The target is the addiction module antidote protein, HigA family, from an unclassified Stenotrophomonas.

Target sequence: MSNVTSLLPVRPGTFLVEKYMVPMGISIDELATDLRVSPALVADIIAGRKGVSAETAMRLGRYFRTTYQFWFQMQLDYDMHDARIKYADSVDRIEPMEGRKVPPSADVLRFRR

Starting antibody Fv, with heavy (HC) and light (LC) chains each numbered sequentially: VH: DVQLQESGPSLVKPSQTLSLTCSVTGDSSRFFFWSWIRKFPGNRLEYMGYVIVNGDTHYNPSLKSRISITRDTSKNQYYLDLNSVTTEDTATYYCANHGLLYWGQGTLVTVSA VL: DIVLTQSPATLSVTPGNSVSLSCRASQSVGQGLHWYQQKSHESPRLLIKAATKRLSGIPSRFSGSGSGTDFTLSINSVETEDFGMYFCQQGRSTPPTFGGGTKLEIK

A model of the two together, with the target as the first chain:
């Protein structure tokens, strides 16, 4: 069931369970076999112990006929939401690099290449 | 090779909270959600809701204001609380895993004054 | 909610004969339809998942067919241990729902 949290990033493991595994009765072992990955990886994704890597996103996208980016973008959105909650205060202490001009020199430009 | 067992009171008075425990024995690394289902007199089954190992829950909308499903992963136990019960909540209550492959034996809970 | 209508409500059969149990969904559930057996004083037992996939350990006389809204559980050559209640369940649409059941009894 979609709820108020549909306005917020969803945990990829929850989406996988609610939209695919529960409706079709897919077990961890069956999904792992079909994705050609370990059952432990699938279990870790569902539990939230591991994120969906780009490789896993491609496997999920192939299998469930989504774009490869669909699963990876969902993981990115969730990670950024989680990071904002956890680290906003410490990140805010970083002073942005703004407008400071370092005169170009031959040595600086060559080093940056 | 896993067993589920429901436990809790067999008699609850109207307006009280029905509280049940599902105890899981065996290899819990293979389970990713637990469901509660009840069977009314007259053989009608109702899917009440579930909890995913990541803590996310899903409830039948007909129960959403009264139902709570929680977990204690250290004890491998899953809990059902159903608030403000009436005689219409008299049923046999089951816990089951994903895909409803493994079910507990069920526990009859009677709601009467 | 998706309503699952099972028919007939009761089916009397002589052991050795074959039967078919019907489950109709009020709207399409694709292949997200599952079949359970429940004998007296026992918990439900999953027989068929995803309309057609028989679980390991379930006798081959059980088979499932259909998709969308019309589903059938077939029991070829009914045995005495097959008598009891049969339920269909959909998980495609929230909330998951069960049919009212078909009682299979000896004729």

All structures and effects described here come from comparing computed predictions, not from measurements.

What does HC Asn54→Ile do? It is expected to hurt. In CDR-H2, the asparagine hydrogen-bonds to the target's Thr14 and the backbone of Ile46, and rests against Arg11 and Ala47. An isoleucine side chain cannot form these bonds, a plausible cause of the setback, though the mutant's placement is too uncertain to describe its contacts. The starting design stays.

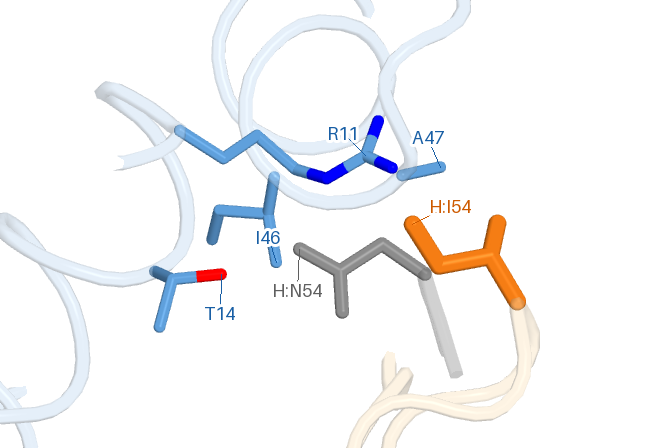
HC Asn54→Ile is overlaid on the earlier pose, with the old side chain in gray, the new in orange, and target Arg11, Thr14, Ile46 and Ala47 in blue. Here and below, any dashes link polar atoms that lie close in one sampled model; only those that persist from model to model count as bonds in the text.

How does LC Ala50→Ser fare? The modelled interaction gets weaker, and the mutation is dropped. This CDR-L2 alanine only grazes target Met24. A hydroxyl may be unwelcome beside that nonpolar side chain, but the serine design has no reliable pose to confirm it.

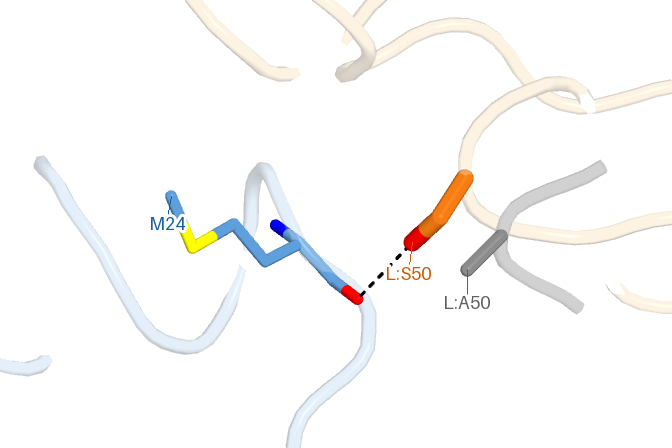
LC Ala50→Ser is shown with target Met24.

What happens with HC Gly99→Val? The modelled interaction gets much stronger, making this the best design so far. Glycine in CDR-H3 makes no lasting contact, whereas valine lies against Gly25 in a target loop. Its branched side chain probably fills space beside the exposed backbone there. Elsewhere, HC Arg30, Tyr50 and His58 gain contacts with target Ile28, Val22 and Glu18, respectively, while HC Asn54 loses touch with target Arg11.

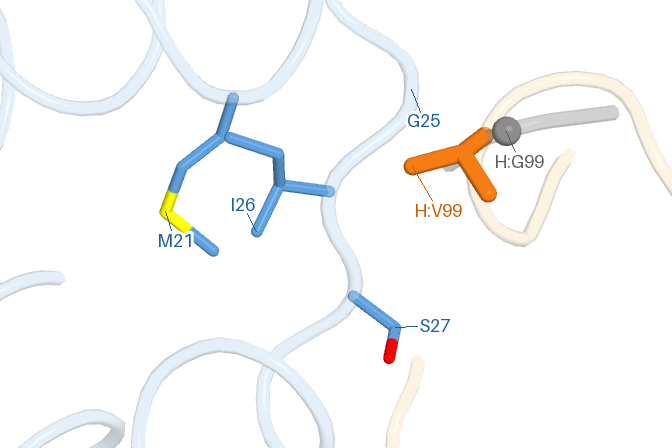
HC Gly99→Val appears with target Met21, Gly25, Ile26 and Ser27.

With HC Val99 in place, what comes of HC Phe32→Leu plus LC Arg92→Tyr? The pair is expected to hurt and is not kept. The CDR-H1 phenylalanine spans a hydrophobic patch of target Val17, Met21, Ile28 and Ile46. Leucine holds Ile28 and Ile46 and adds Ala43, but gives up Val17 and Met21. At LC 92, either side chain merely brushes target Pro23. The contacts point to the lost ring, though this design cannot separate the mutations.

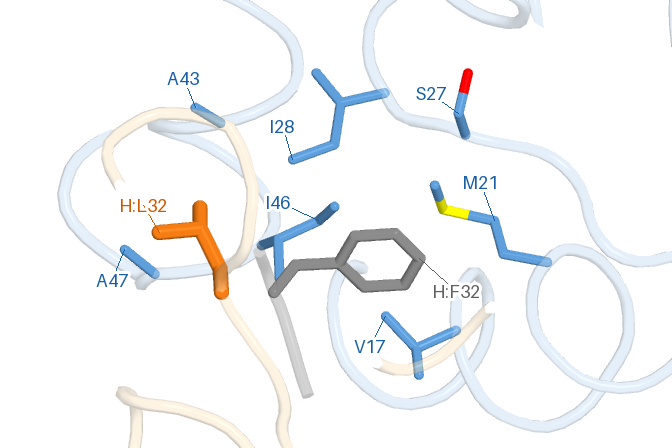
HC Phe32→Leu is drawn among target residues including Val17, Met21, Ile28, Ala43 and Ile46.

What about HC Phe33→Leu with LC Lys49→Gly? The modelled interaction is about the same, so neither is adopted. HC Phe33 leans on target Val22, while leucine only skims Val17 and Val22. Removing the framework lysine costs a salt bridge to target Glu30 and a hydrogen bond to the Gly25 backbone. Gains elsewhere, including a hydrogen bond from HC Tyr50 to target Glu18, may compensate, but the contacts do not clearly explain the tie.

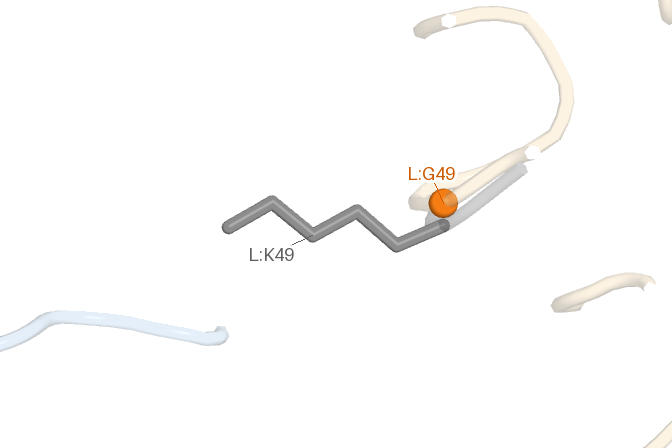
LC Lys49→Gly is shown with the old binder overlaid on the new pose and no target residue near enough to draw.

What does HC Phe32→Leu do alone? It is expected to hurt a great deal, and phenylalanine stays. Leucine again trades target Val17 and Met21 for Ala43, suggesting that it is too small to cover the patch as the broad aromatic ring does. The loss is milder when LC Arg92→Tyr accompanies it, so that tyrosine may offset some of the damage.

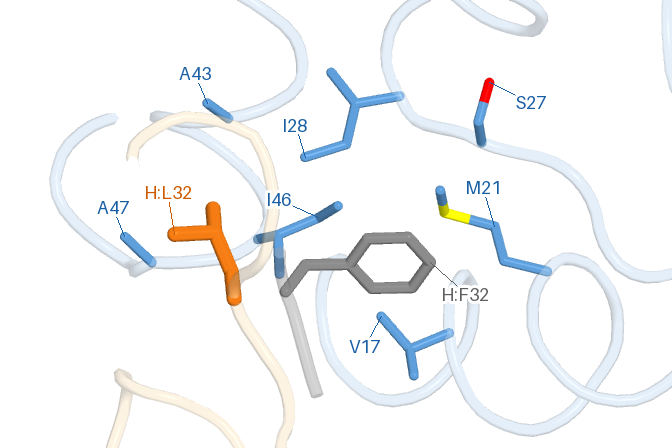
HC Phe32→Leu is seen with target Val17, Met21, Ile28, Ala43 and Ile46.

How does LC Gly30→Glu turn out? It is expected to help and joins HC Val99 in the best design so far. Neither residue at this CDR-L1 position holds a contact with the target, but LC Arg92 gains a hydrogen bond to the backbone of target Lys19. The benefit therefore looks indirect, perhaps because replacing a flexible glycine steadies the neighboring loops.

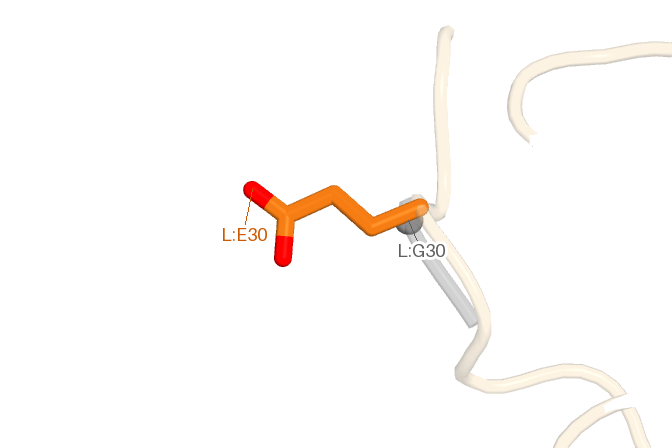
LC Gly30→Glu is shown with no target residue close enough to include.

What is the effect of HC Phe32→Gln? The modelled interaction gets far weaker, and the design is set aside. Glutamine touches target Ile28, Ala43 and Ile46 and hydrogen-bonds to target Arg49, but leaves Val17 and Met21. A new polar bond seems a poor exchange for that hydrophobic coverage. The bond from LC Arg92 to target Lys19 also disappears.

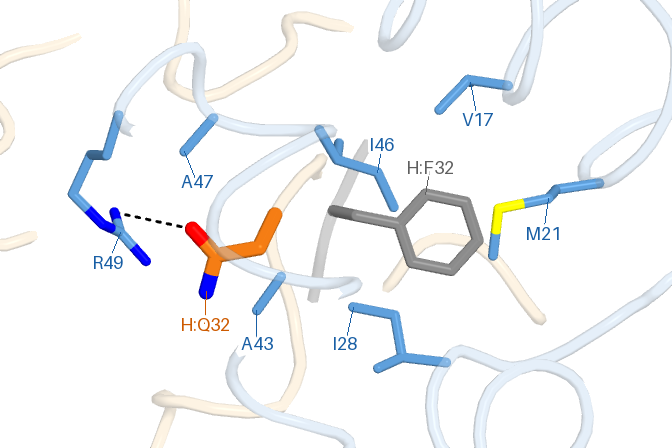
HC Phe32→Gln appears with target Val17, Met21, Ile28, Ala43, Ile46 and Arg49.

What if HC Phe32→Ile is combined with HC Ile52→Leu? Together they are expected to hurt badly, so both are dropped. Isoleucine at HC 32 keeps target Val17, Met21 and Ile28 but misses Ile46. Leucine at HC 52 keeps target Val17 and shifts from Thr14 to Glu18. Nearby, HC Asn54 and Asp56 lose their hydrogen bonds to target Ile46 and Thr14, respectively, and Asp56 approaches the like charge of Glu18. Both mutations preserve hydrophobicity, so shape probably matters, though neither can be singled out.

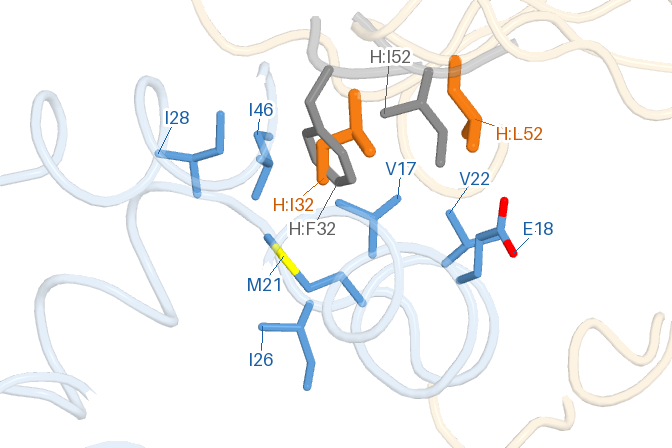
HC Phe32→Ile and HC Ile52→Leu are drawn with target Val17, Glu18, Met21, Ile28 and Ile46.

Where does HC Val53→Thr lead? It leaves the modelled interaction essentially unchanged, and valine is retained. Valine contacts target Ile46 and Ala47, while threonine keeps only Ala47. The two have a similar branched shape, which may be why the added hydroxyl is tolerated.

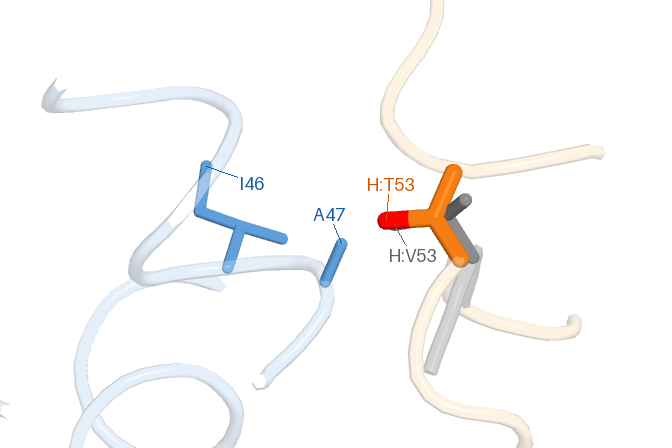
HC Val53→Thr is shown beside target Ile46 and Ala47.

What do LC Thr94→Lys and LC Pro96→Ala do together? The modelled interaction gets stronger, and both enter the best design so far. Neither CDR-L3 position engages the target consistently, before or after. The only new contact puts LC Arg92 near the like charge of target Lys19, which does not explain a gain. A change in loop shape or overall charge is possible, but each mutation's share is unknown.

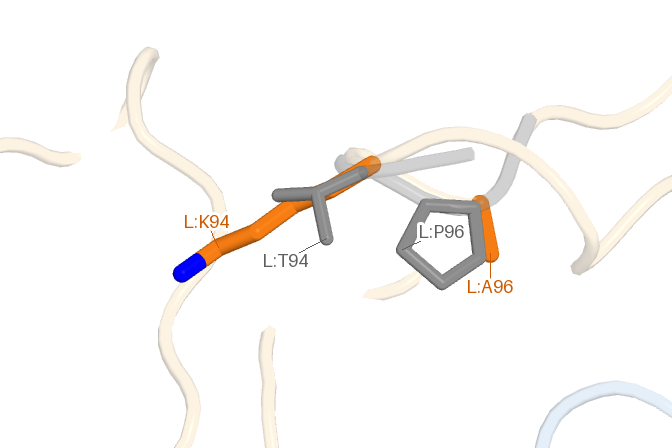
LC Thr94→Lys and LC Pro96→Ala are shown with no target residue in drawing range.

How about HC Asp56→Gln with LC His34→Asn? This design is expected to hurt severely and is discarded. HC Asp56 forms a salt bridge with target Arg11 and a hydrogen bond with Thr14, while neutral glutamine only grazes Thr14 and Glu18. LC His34 bonds to the backbone of target Pro23 and lies against Met24, and the smaller asparagine holds neither. Either loss could matter, as could the lost bond from HC Asn54 to the target's Ile46 backbone.

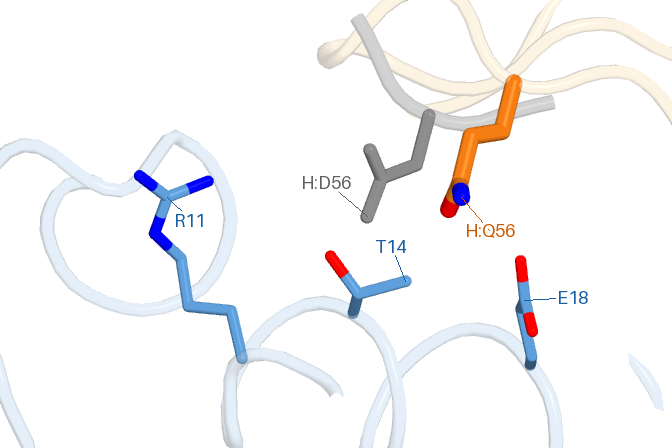
HC Asp56→Gln appears with target Arg11, Thr14 and Glu18.

What follows from HC Phe32→Leu paired with LC Arg92→Ser? The modelled interaction gets much weaker, so neither is carried forward. Leucine retains target Ile28 and Ile46 without Val17 or Met21. Serine removes the positive charge near target Lys19, but also gives up arginine's contact with Met24 and only brushes Pro23. Any relief from repulsion seems too small to rescue the pair.

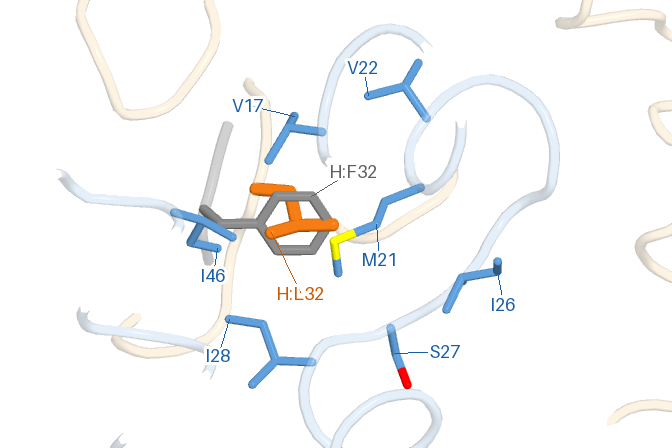
HC Phe32→Leu is drawn with target Val17, Met21, Val22, Ile28 and Ile46.

And HC Phe32→Leu by itself, on the current light chain? It is again expected to hurt greatly and is rejected. Its contacts with target Val17 and Met21 vanish, and HC Val99 slips off target Ser27. A new salt bridge from LC Lys94 to target Glu18 does not make up the difference. Leucine is thus enough for a large setback without any change at LC 92.

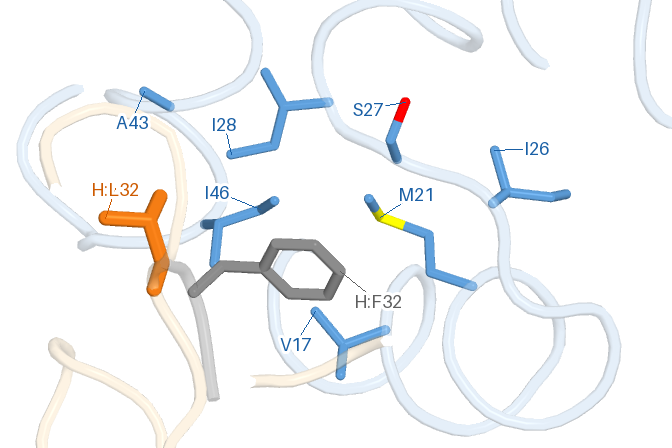
HC Phe32→Leu is shown with target Val17, Met21, Ser27, Ile28 and Ile46.

What does HC Ile52→Arg bring? A far weaker modelled interaction results, and isoleucine stays. It nestles against target Thr14 and Val17, whereas arginine finds no stable partner. HC Tyr50 also loses target Glu18 and Val22, and HC Val53 loses target Ile46. A long, charged side chain probably fits poorly against this helix face and unsettles its CDR-H2 neighbors.

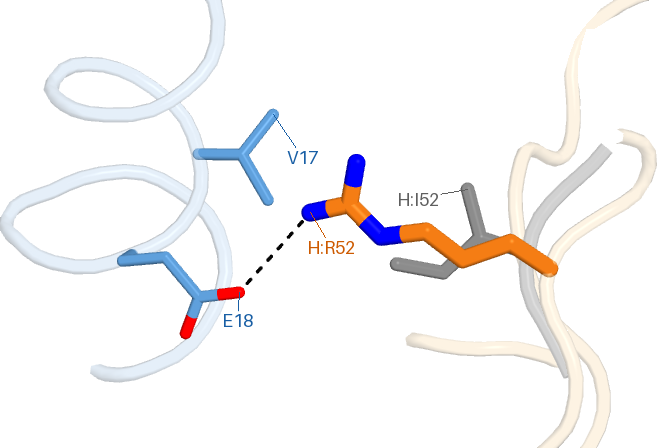
HC Ile52→Arg is shown with target Val17 and Glu18, with the old binder overlaid on the new pose.

How do LC His34→Leu and LC Lys49→Arg fare? The pair is expected neither to help nor to hurt, and is not adopted. Leucine loses histidine's bond to the target's Pro23 backbone and makes only glancing contacts from Val22 to Gly25. Arginine preserves lysine's salt bridge to target Glu30 and its bond to the Gly25 backbone, and adds one to the Met24 backbone. LC Lys94 also pairs with target Glu18, so gains and losses may cancel.

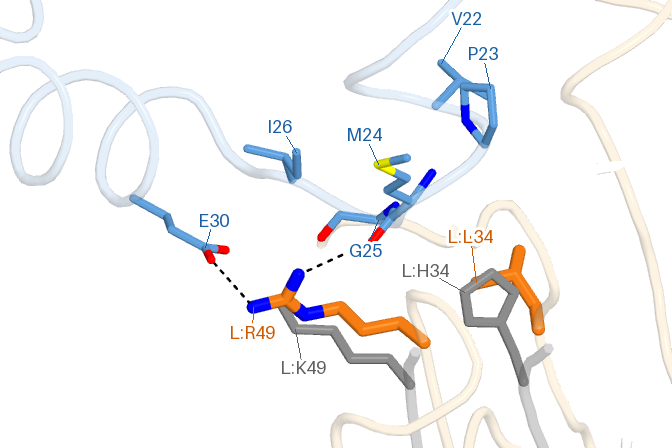
LC His34→Leu and LC Lys49→Arg appear with target Val22 through Ile26 and Glu30.

The best design overall carries HC Gly99→Val, LC Gly30→Glu, LC Thr94→Lys and LC Pro96→Ala. Its modelled interaction is far stronger than that of the starting design, and its interface is predicted with confidence.

Final sequence: VH: DVQLQESGPSLVKPSQTLSLTCSVTGDSSRFFFWSWIRKFPGNRLEYMGYVIVNGDTHYNPSLKSRISITRDTSKNQYYLDLNSVTTEDTATYYCANHVLLYWGQGTLVTVSA VL: DIVLTQSPATLSVTPGNSVSLSCRASQSVEQGLHWYQQKSHESPRLLIKAATKRLSGIPSRFSGSGSGTDFTLSINSVETEDFGMYFCQQGRSKPATFGGGTKLEIK

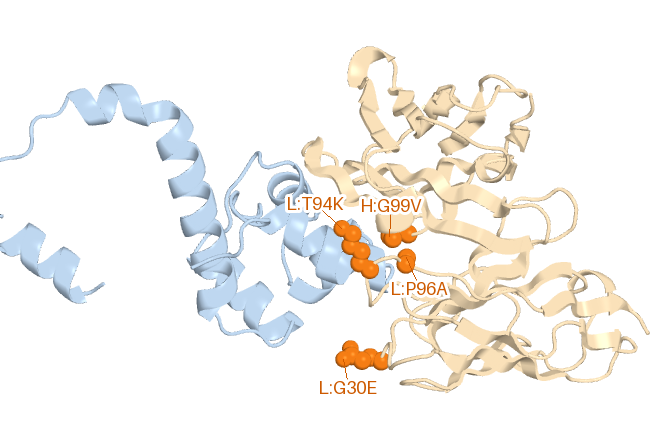
The whole final complex is shown with the target in pale blue, the binder in pale orange, and side chains that differ from the start as orange spheres.

Against this target, the predictions favor a hydrophobic center supplied by the heavy chain. HC 32 does best as phenylalanine, the only residue tried that spans target Val17, Met21, Ile28 and Ile46. Compact, branched side chains suit HC 52, where isoleucine meets target Thr14 and Val17, and HC 99, where valine covers target Gly25 and Ser27 and gives the largest predicted gain.

Around that center, they favor polar partners: HC Asn54 for target Thr14 and the Ile46 backbone, and probably an acidic HC Asp56 for target Arg11. LC His34 and Lys49 bond to the backbone of the target's Pro23 to Gly25 stretch, though each can be replaced in certain pairs with little predicted change. HC 53 accepts valine or threonine. LC Glu30 and the combination of LC Lys94 and Ala96 are favored despite making no steady contact in the final design.

The predictions argue against leucine or glutamine at HC 32, arginine at HC 52, isoleucine at HC 54 and serine at LC 50. They also disfavor pairing HC Ile32 with HC Leu52, or giving up the polar contacts of HC Asp56 and LC His34 together.